The starting design is an 84-residue minibinder with five strands and a helix, modelled against a MarR family transcriptional regulator from an unclassified Exiguobacterium. The target sequence may be just one domain of that protein. Nothing here was measured: all structures and binding effects are computed predictions.

Target: MACRHKIAAYHNQQIKRANDFLKHWDLSHTNLEVLRCLHTTSCTSQKEIAERIQVTEGTISHGIKRLFDRQLITRQRKWKTNYLLLTEKGTAILQEVVPAYERFIKNNSPL

Starting design: QPRRFEEEIRRPDGLVARIMAAVIEASEDGATYSLLVAVAKPGESYDYSKYEYRFVTVAASEPAADALRREGQAAADRLVRRLQ

Structure prediction before any mutation:
């Protein structure tokens, strides 16, 4: 029981730290995972993104809407299929953020 | 108290520092900012894998921009020393 509470508290703290760090790019941890997913993999729906990053659609739906509003992602029709893709702006932000975030995670810096 | 603070500062050593801060907590007594600093040569892109990152608490009695600029410049100094 105490061990489970410590694990959950640790996880929540790491999510908060990640979100605080990513505020410099106006991103959440979930937003970053969506951008990274689209950078490496073709996706046709919000549901497919959710499956790949192992969260529910409800978890990412607001974030996806914000990423569209910020013009970081877009839809593009290729033949009969609509794809979700990074824009040039989305790619540029991701290229800036990923090196910083990977160092942040590697350092495991809490504060 | 601003929610965000960002400046580019030209340093005496010729480098440019980008100072970025975002509020993470605020109260009547002051605010705590997450502060991120990177440096680059003029005209070059910042290497965000190399940065200084810390929290800065600014008392309500002090203008946040002044404090964040001061702390950001100190962070840039530390970053440059670490990169040498």

The binder sets its strands and loops against a helical surface. Its Arg4, Val23 and Ser34 hydrogen bond around target Lys23 and His24, while Ile24 rests on Asp20 and Leu36 on His24 and Trp25. Binder Tyr48, Ser49, Tyr51 and Tyr53 cover a neighbouring patch that includes target Phe21, Pro99 and Phe104. Binder Arg18 forms a salt bridge with target Glu96.

## Mutant 1

Predicted binding verdict for A22P with Y51F: greatly improved. In strand 2, Pro22 settles against target Lys23 and His24, which alanine only grazed. In the loop, Phe51 gives up tyrosine's hydrogen bond to the target Phe104 backbone but still packs on Phe21, Ala100, Arg103 and Phe104. A plain ring may suit this largely nonpolar pocket, though either edit could supply the gain. This mutant becomes the current lead.

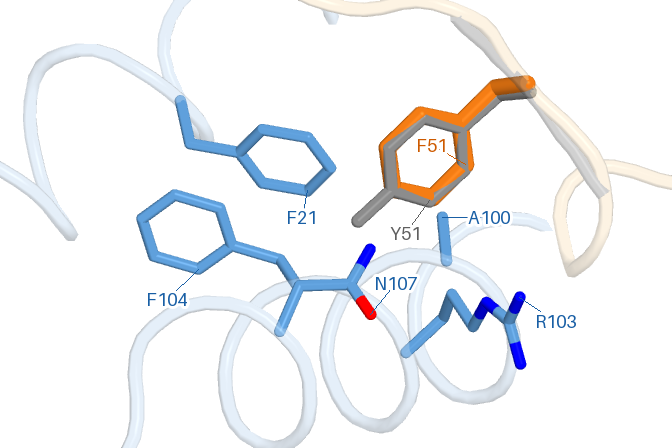
Y51F beside target Phe21, Ala100, Arg103, Phe104 and Asn107, with the old side chain gray, the new one orange and target residues blue. Only one of the repeated predictions is pictured each time, with dashes for its possible hydrogen bonds; some don't hold up in repeat predictions, and the text doesn't count them.

## Mutant 2

Introduced together, E8F and R54N improve predicted affinity. These positions, in strands 1 and 5, make no lasting target contact before or after, so contacts do not explain the gain. Both edits carry forward in the current lead.

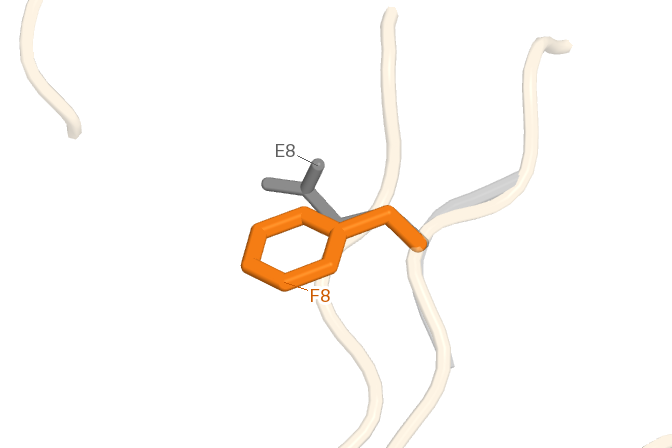
E8F, with no target residue near enough to draw.

## Mutant 3

I9V with D29R is expected to leave affinity about the same. Neither the shortened strand 1 side chain nor the reversed loop charge engages the target, nor did the originals. The current lead stays.

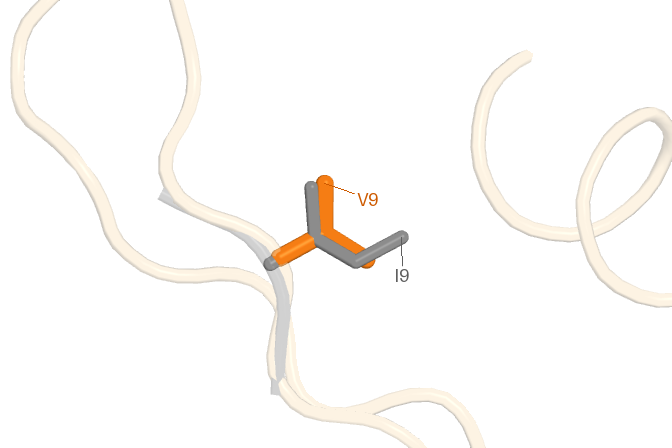
I9V, with no target residue in drawing range.

## Mutant 4

Carrying L36I and S49Y, the binder falls far short of the current lead in predicted binding. It can no longer be placed confidently on the target. Leu36, in strand 4, packs on target Phe21, His24 and Trp25 and makes a backbone hydrogen bond to His24; loop residue Ser49 touches Pro99. Isoleucine's earlier branch or tyrosine's bulk could spoil these fits.

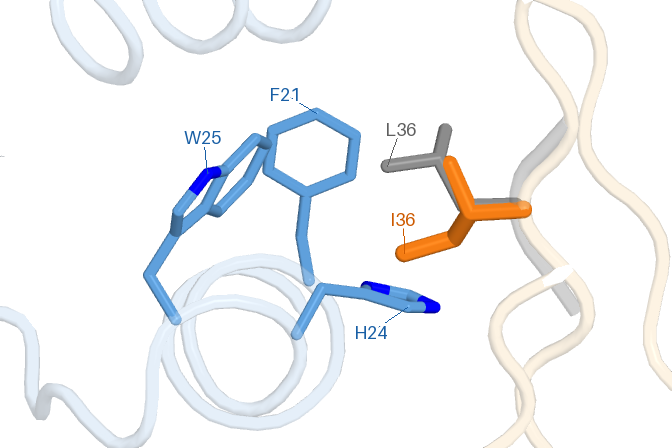
L36I overlaid on the earlier pose, with target Phe21, His24 and Trp25.

## Mutant 5

In the prediction, F51M with F55Y hurts binding severely. No reliable pose remains. Flexible methionine may fill the pocket at target Phe21 and Phe104 less well than a flat ring. Binder Phe55, in strand 5, only brushes target Asp20, but its added hydroxyl cannot be ruled out as a cause.

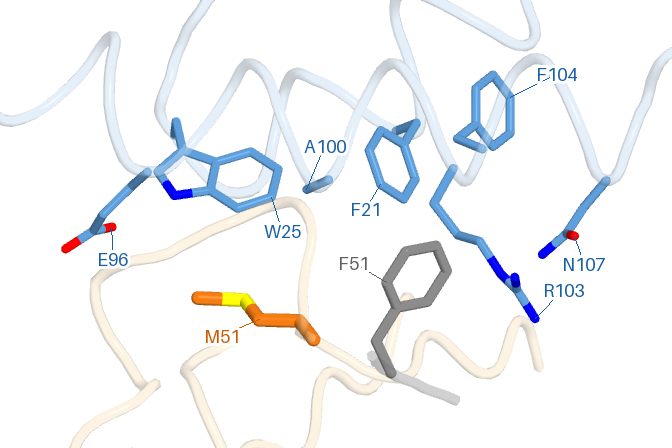
F51M overlaid on the earlier pose, with target residues including Phe21, Ala100, Arg103 and Phe104.

## Mutant 6

Where R18L and Y53Q are made, predicted affinity drops sharply. The binding pose becomes uncertain. In the current lead, strand 2's Arg18 hardly reaches target Glu96, whereas strand 5's Tyr53 lies against Phe21, His24 and Phe104. Replacing that ring with polar glutamine seems the likelier cost.

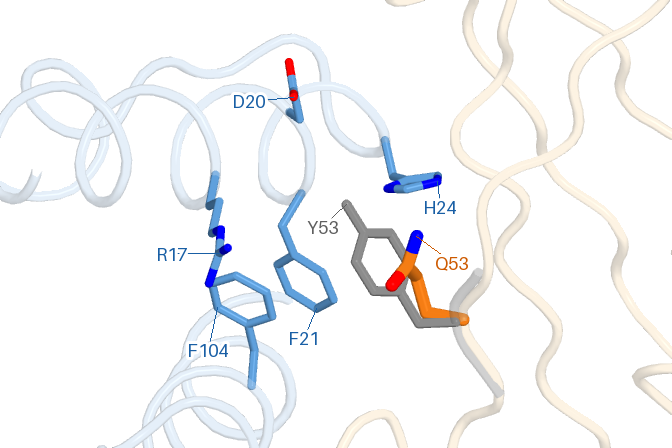
Y53Q overlaid on the earlier pose, with target Arg17, Asp20, Phe21, His24 and Phe104.

## Mutant 7

Predicted binding verdict for L36F with Y48R: much worse. The complex has no dependable arrangement. Phenylalanine may be too large for Leu36's place among the target's rings. Arginine could in principle pair with target Glu96, but it removes the Tyr48 loop ring that packs on both Glu96 and Trp25.

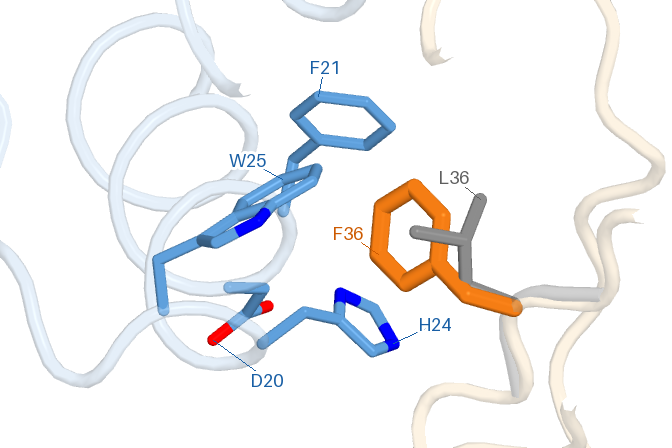
L36F overlaid on the earlier pose, with target Asp20, Phe21, His24 and Trp25.

## Mutant 8

Introducing S34Y and L36E badly compromises predicted affinity. No confident placement emerges. Strand 4's small Ser34 hydrogen bonds to the target Asp20 backbone and, through its own backbone, to His24. Tyrosine may crowd this close approach, while glutamate would push a charge into Leu36's nonpolar site.

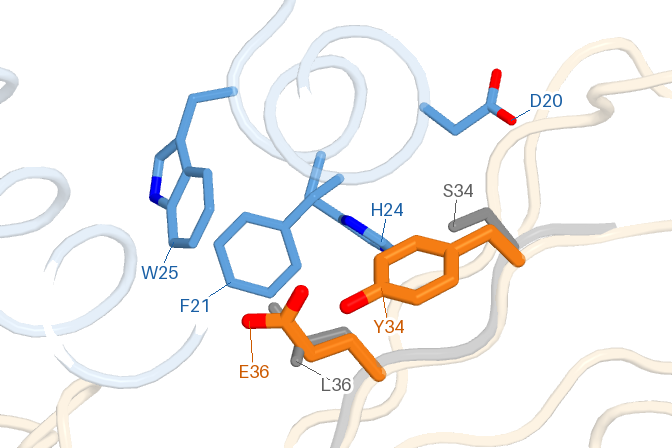
L36E and S34Y overlaid on the earlier pose, with target Asp20, Phe21, His24 and Trp25.

## Mutant 9

R18K, P22D, S34G and F51L together are expected to lower affinity greatly. The pose is left unresolved. Lys18 keeps the positive charge, but the binder loses the proline against target Lys23 and His24, the serine hydroxyl near Asp20 and the ring against Phe104. Any of the four edits could contribute.

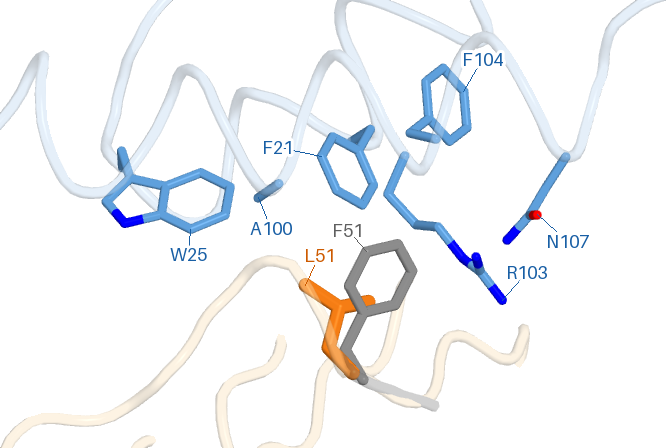
F51L overlaid on the earlier pose, with target residues including Phe21, Ala100, Arg103 and Phe104.

## Mutant 10

With M20T and S49Y, the binder is predicted to underperform the current lead by a wide margin. Its position on the target is unclear. Met20, in strand 2, packs on target His24 and hydrogen bonds to it through the backbone; short, branched threonine may support this poorly. Tyr49 may also be too bulky beside target Pro99.

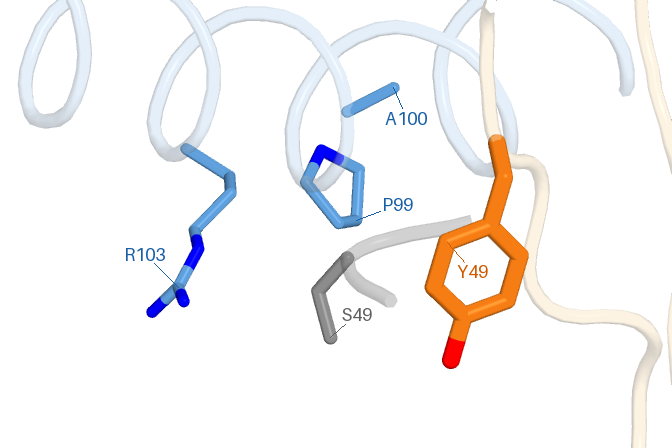
S49Y overlaid on the earlier pose, with target Pro99, Ala100 and Arg103.

## Mutant 11

R18Y with F55T hurts modelled binding. The light contacts from these positions to target Glu96 and Asp20 disappear. Elsewhere, binder Glu25 gains a salt bridge to target Lys16, but Arg4 loses its hydrogen bond to the His24 backbone and Leu36 leaves Phe21. Peripheral edits may thus shift how the centre of the interface sits.

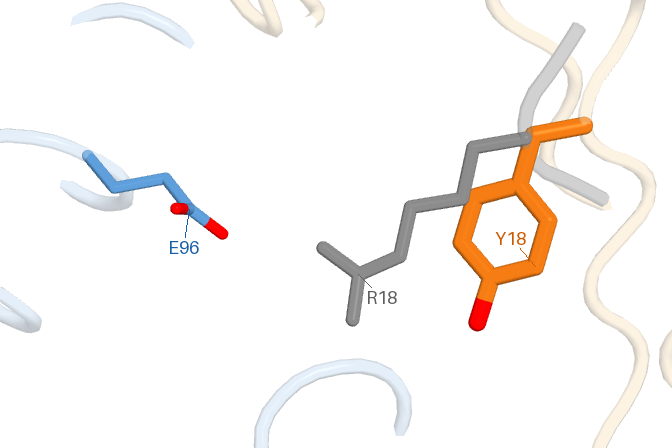
R18Y with target Glu96.

## Mutant 12

Where S34E and F51L are made, predicted affinity plunges. The model finds no convincing pose. Glutamate would put a longer, negative side chain near target Asp20, and leucine lacks the flat face that Phe51 offers target Phe21 and Phe104. Their effects cannot be separated.

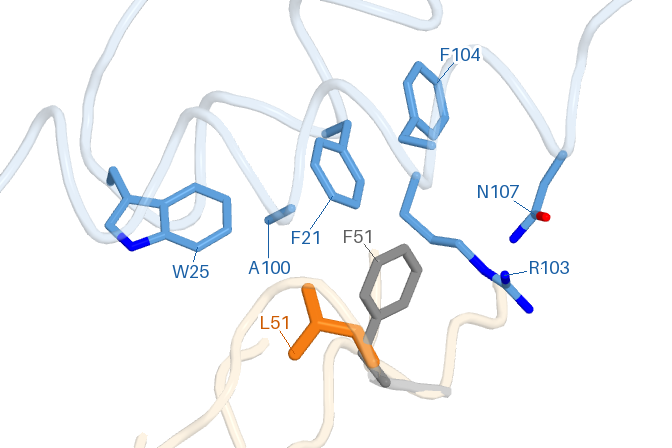
F51L overlaid on the earlier pose, with target residues including Phe21, Trp25, Arg103 and Phe104.

## Mutant 13

Predicted binding verdict for S34R with S49Y: far worse. No trustworthy pose results. Although arginine complements the charge of target Asp20, it may not fit where serine does. Tyr49 has now accompanied three large losses, so it is also suspect, though never tested alone.

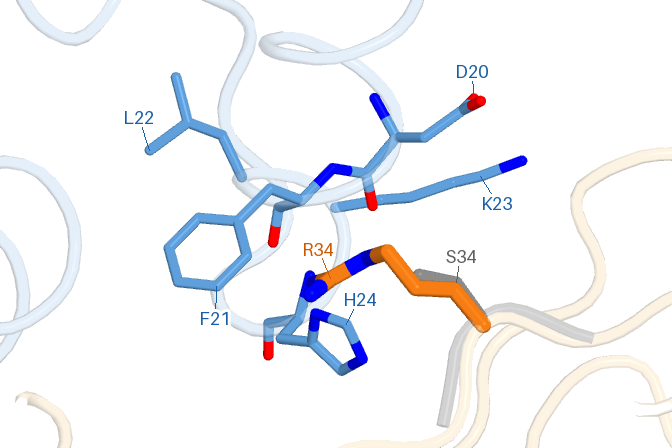
S34R overlaid on the earlier pose, with target Asp20, Phe21, Leu22, Lys23 and His24.

## Mutant 14

Introduced together, P22A, A38V, F51A and A59P greatly reduce predicted affinity. Ala22 keeps contact with target Lys23 but not His24. Ala51 loses all the ring's packing, making only a backbone hydrogen bond to target Arg103. Positions 38 and 59, in strands 4 and 5, stay clear of the target.

Binder Ser34 gains contacts with His24, and Tyr48 with Ala100, but hydrogen bonds from Met20 to His24, Val23 to Lys23 and Ser34 to Asp20 vanish. The emptied pocket plausibly accounts for part of the loss.

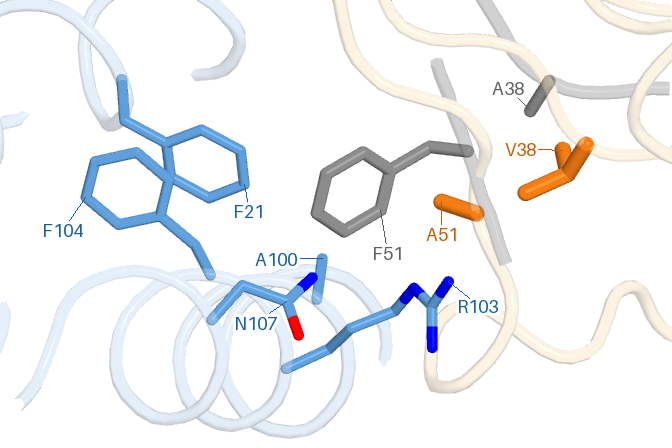
F51A and A38V, with target Phe21, Ala100, Arg103, Phe104 and Asn107.

## Mutant 15

A21W, L35I, S49Q and F51T are expected to weaken binding considerably. The pose is again in doubt. Binder Ala21 and Leu35, in strands 2 and 4, only skim target His24. Glutamine adds bulk beside target Pro99, and small, polar threonine probably cannot replace Phe51's packing.

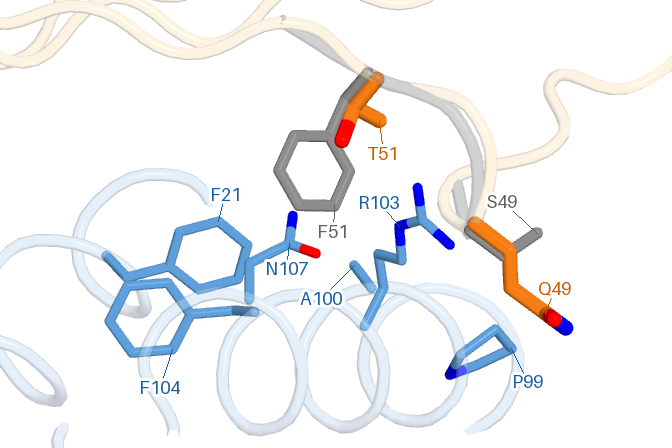
S49Q and F51T overlaid on the earlier pose, with target residues including Phe21, Pro99, Arg103 and Phe104.

## Mutant 16

Carrying M20I and F55N, the binder trails the current lead in predicted binding. Ile20 still packs on target His24 but lacks the backbone hydrogen bond. Asn55 loses the faint contact with target Asp20, and binder Ser34 stops bonding to that residue's backbone. As with threonine, branching at position 20 may disturb the local fit.

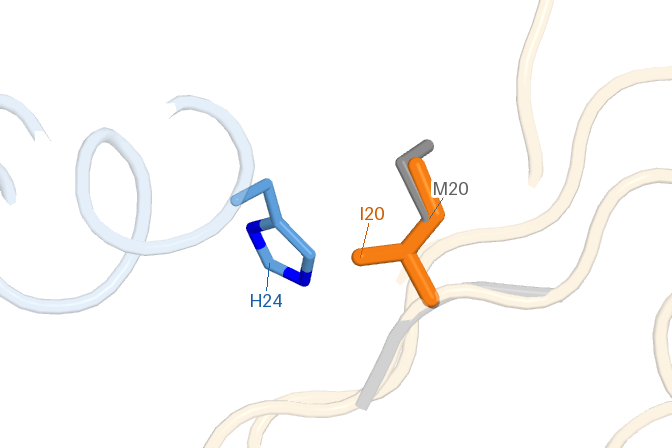
M20I with target His24.

## Mutant 17

In the prediction, P2L, I9V, A38V and E71A together help binding. They lie in the opening loop, strand 1, strand 4 and the helix, and none has a steady target contact before or after. The contacts leave this gain unexplained. All four edits carry forward.

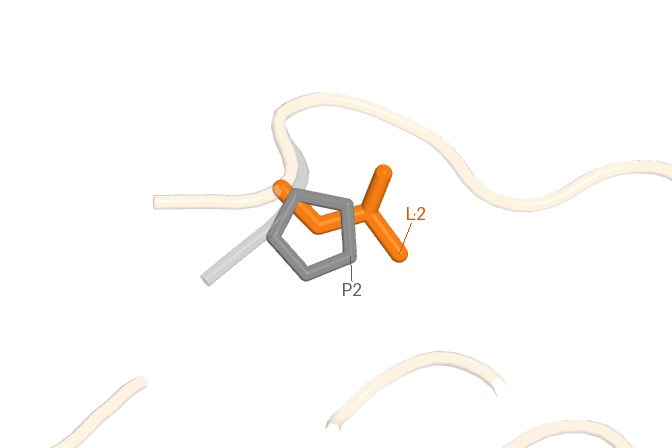
P2L, with no target residue close enough to draw.

## Final design

Mutant 17 is the best overall, with a confidently modelled interface and far better predicted binding than the start. It carries P2L, E8F, I9V, A22P, A38V, Y51F, R54N and E71A.

Final sequence: QLRRFEEFVRRPDGLVARIMAPVIEASEDGATYSLLVVVAKPGESYDYSKFEYNFVTVAASEPAADALRRAGQAAADRLVRRLQ

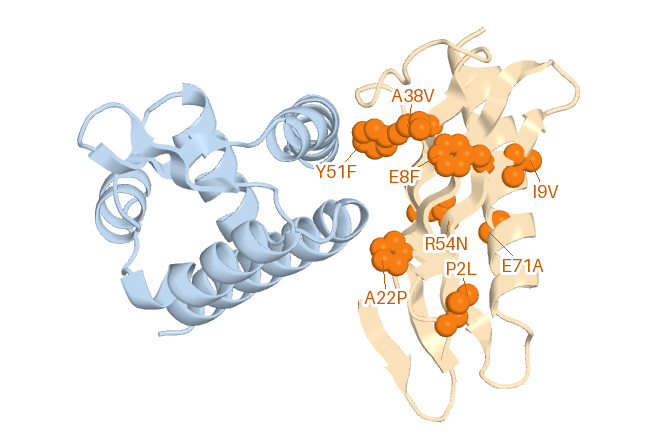
The final complex, with the target pale blue, the binder pale orange and side chains differing from the start as orange spheres.

## What the target wants

The predictions favor nonpolar packing over target Phe21, Trp25 and Phe104: phenylalanine at binder position 51, tyrosines at 48 and 53, and leucine at 36. Around target Asp20, Lys23 and His24, they favor Pro22, Met20 and a small Ser34, supported by hydrogen bonds from Arg4 and Val23 and packing from Ile24. Serine also suits position 49, beside target Pro99. In the final model, binder Arg18 and Glu25 add salt bridges to target Glu96 and Lys16.

They argue against losing the rings at 48, 51 or 53, reshaping or charging Leu36, enlarging either serine, branching position 20 or replacing Phe55. Edits away from the interface can help for reasons the contacts do not reveal. Since every mutant combines edits, these preferences are inferences rather than isolated effects.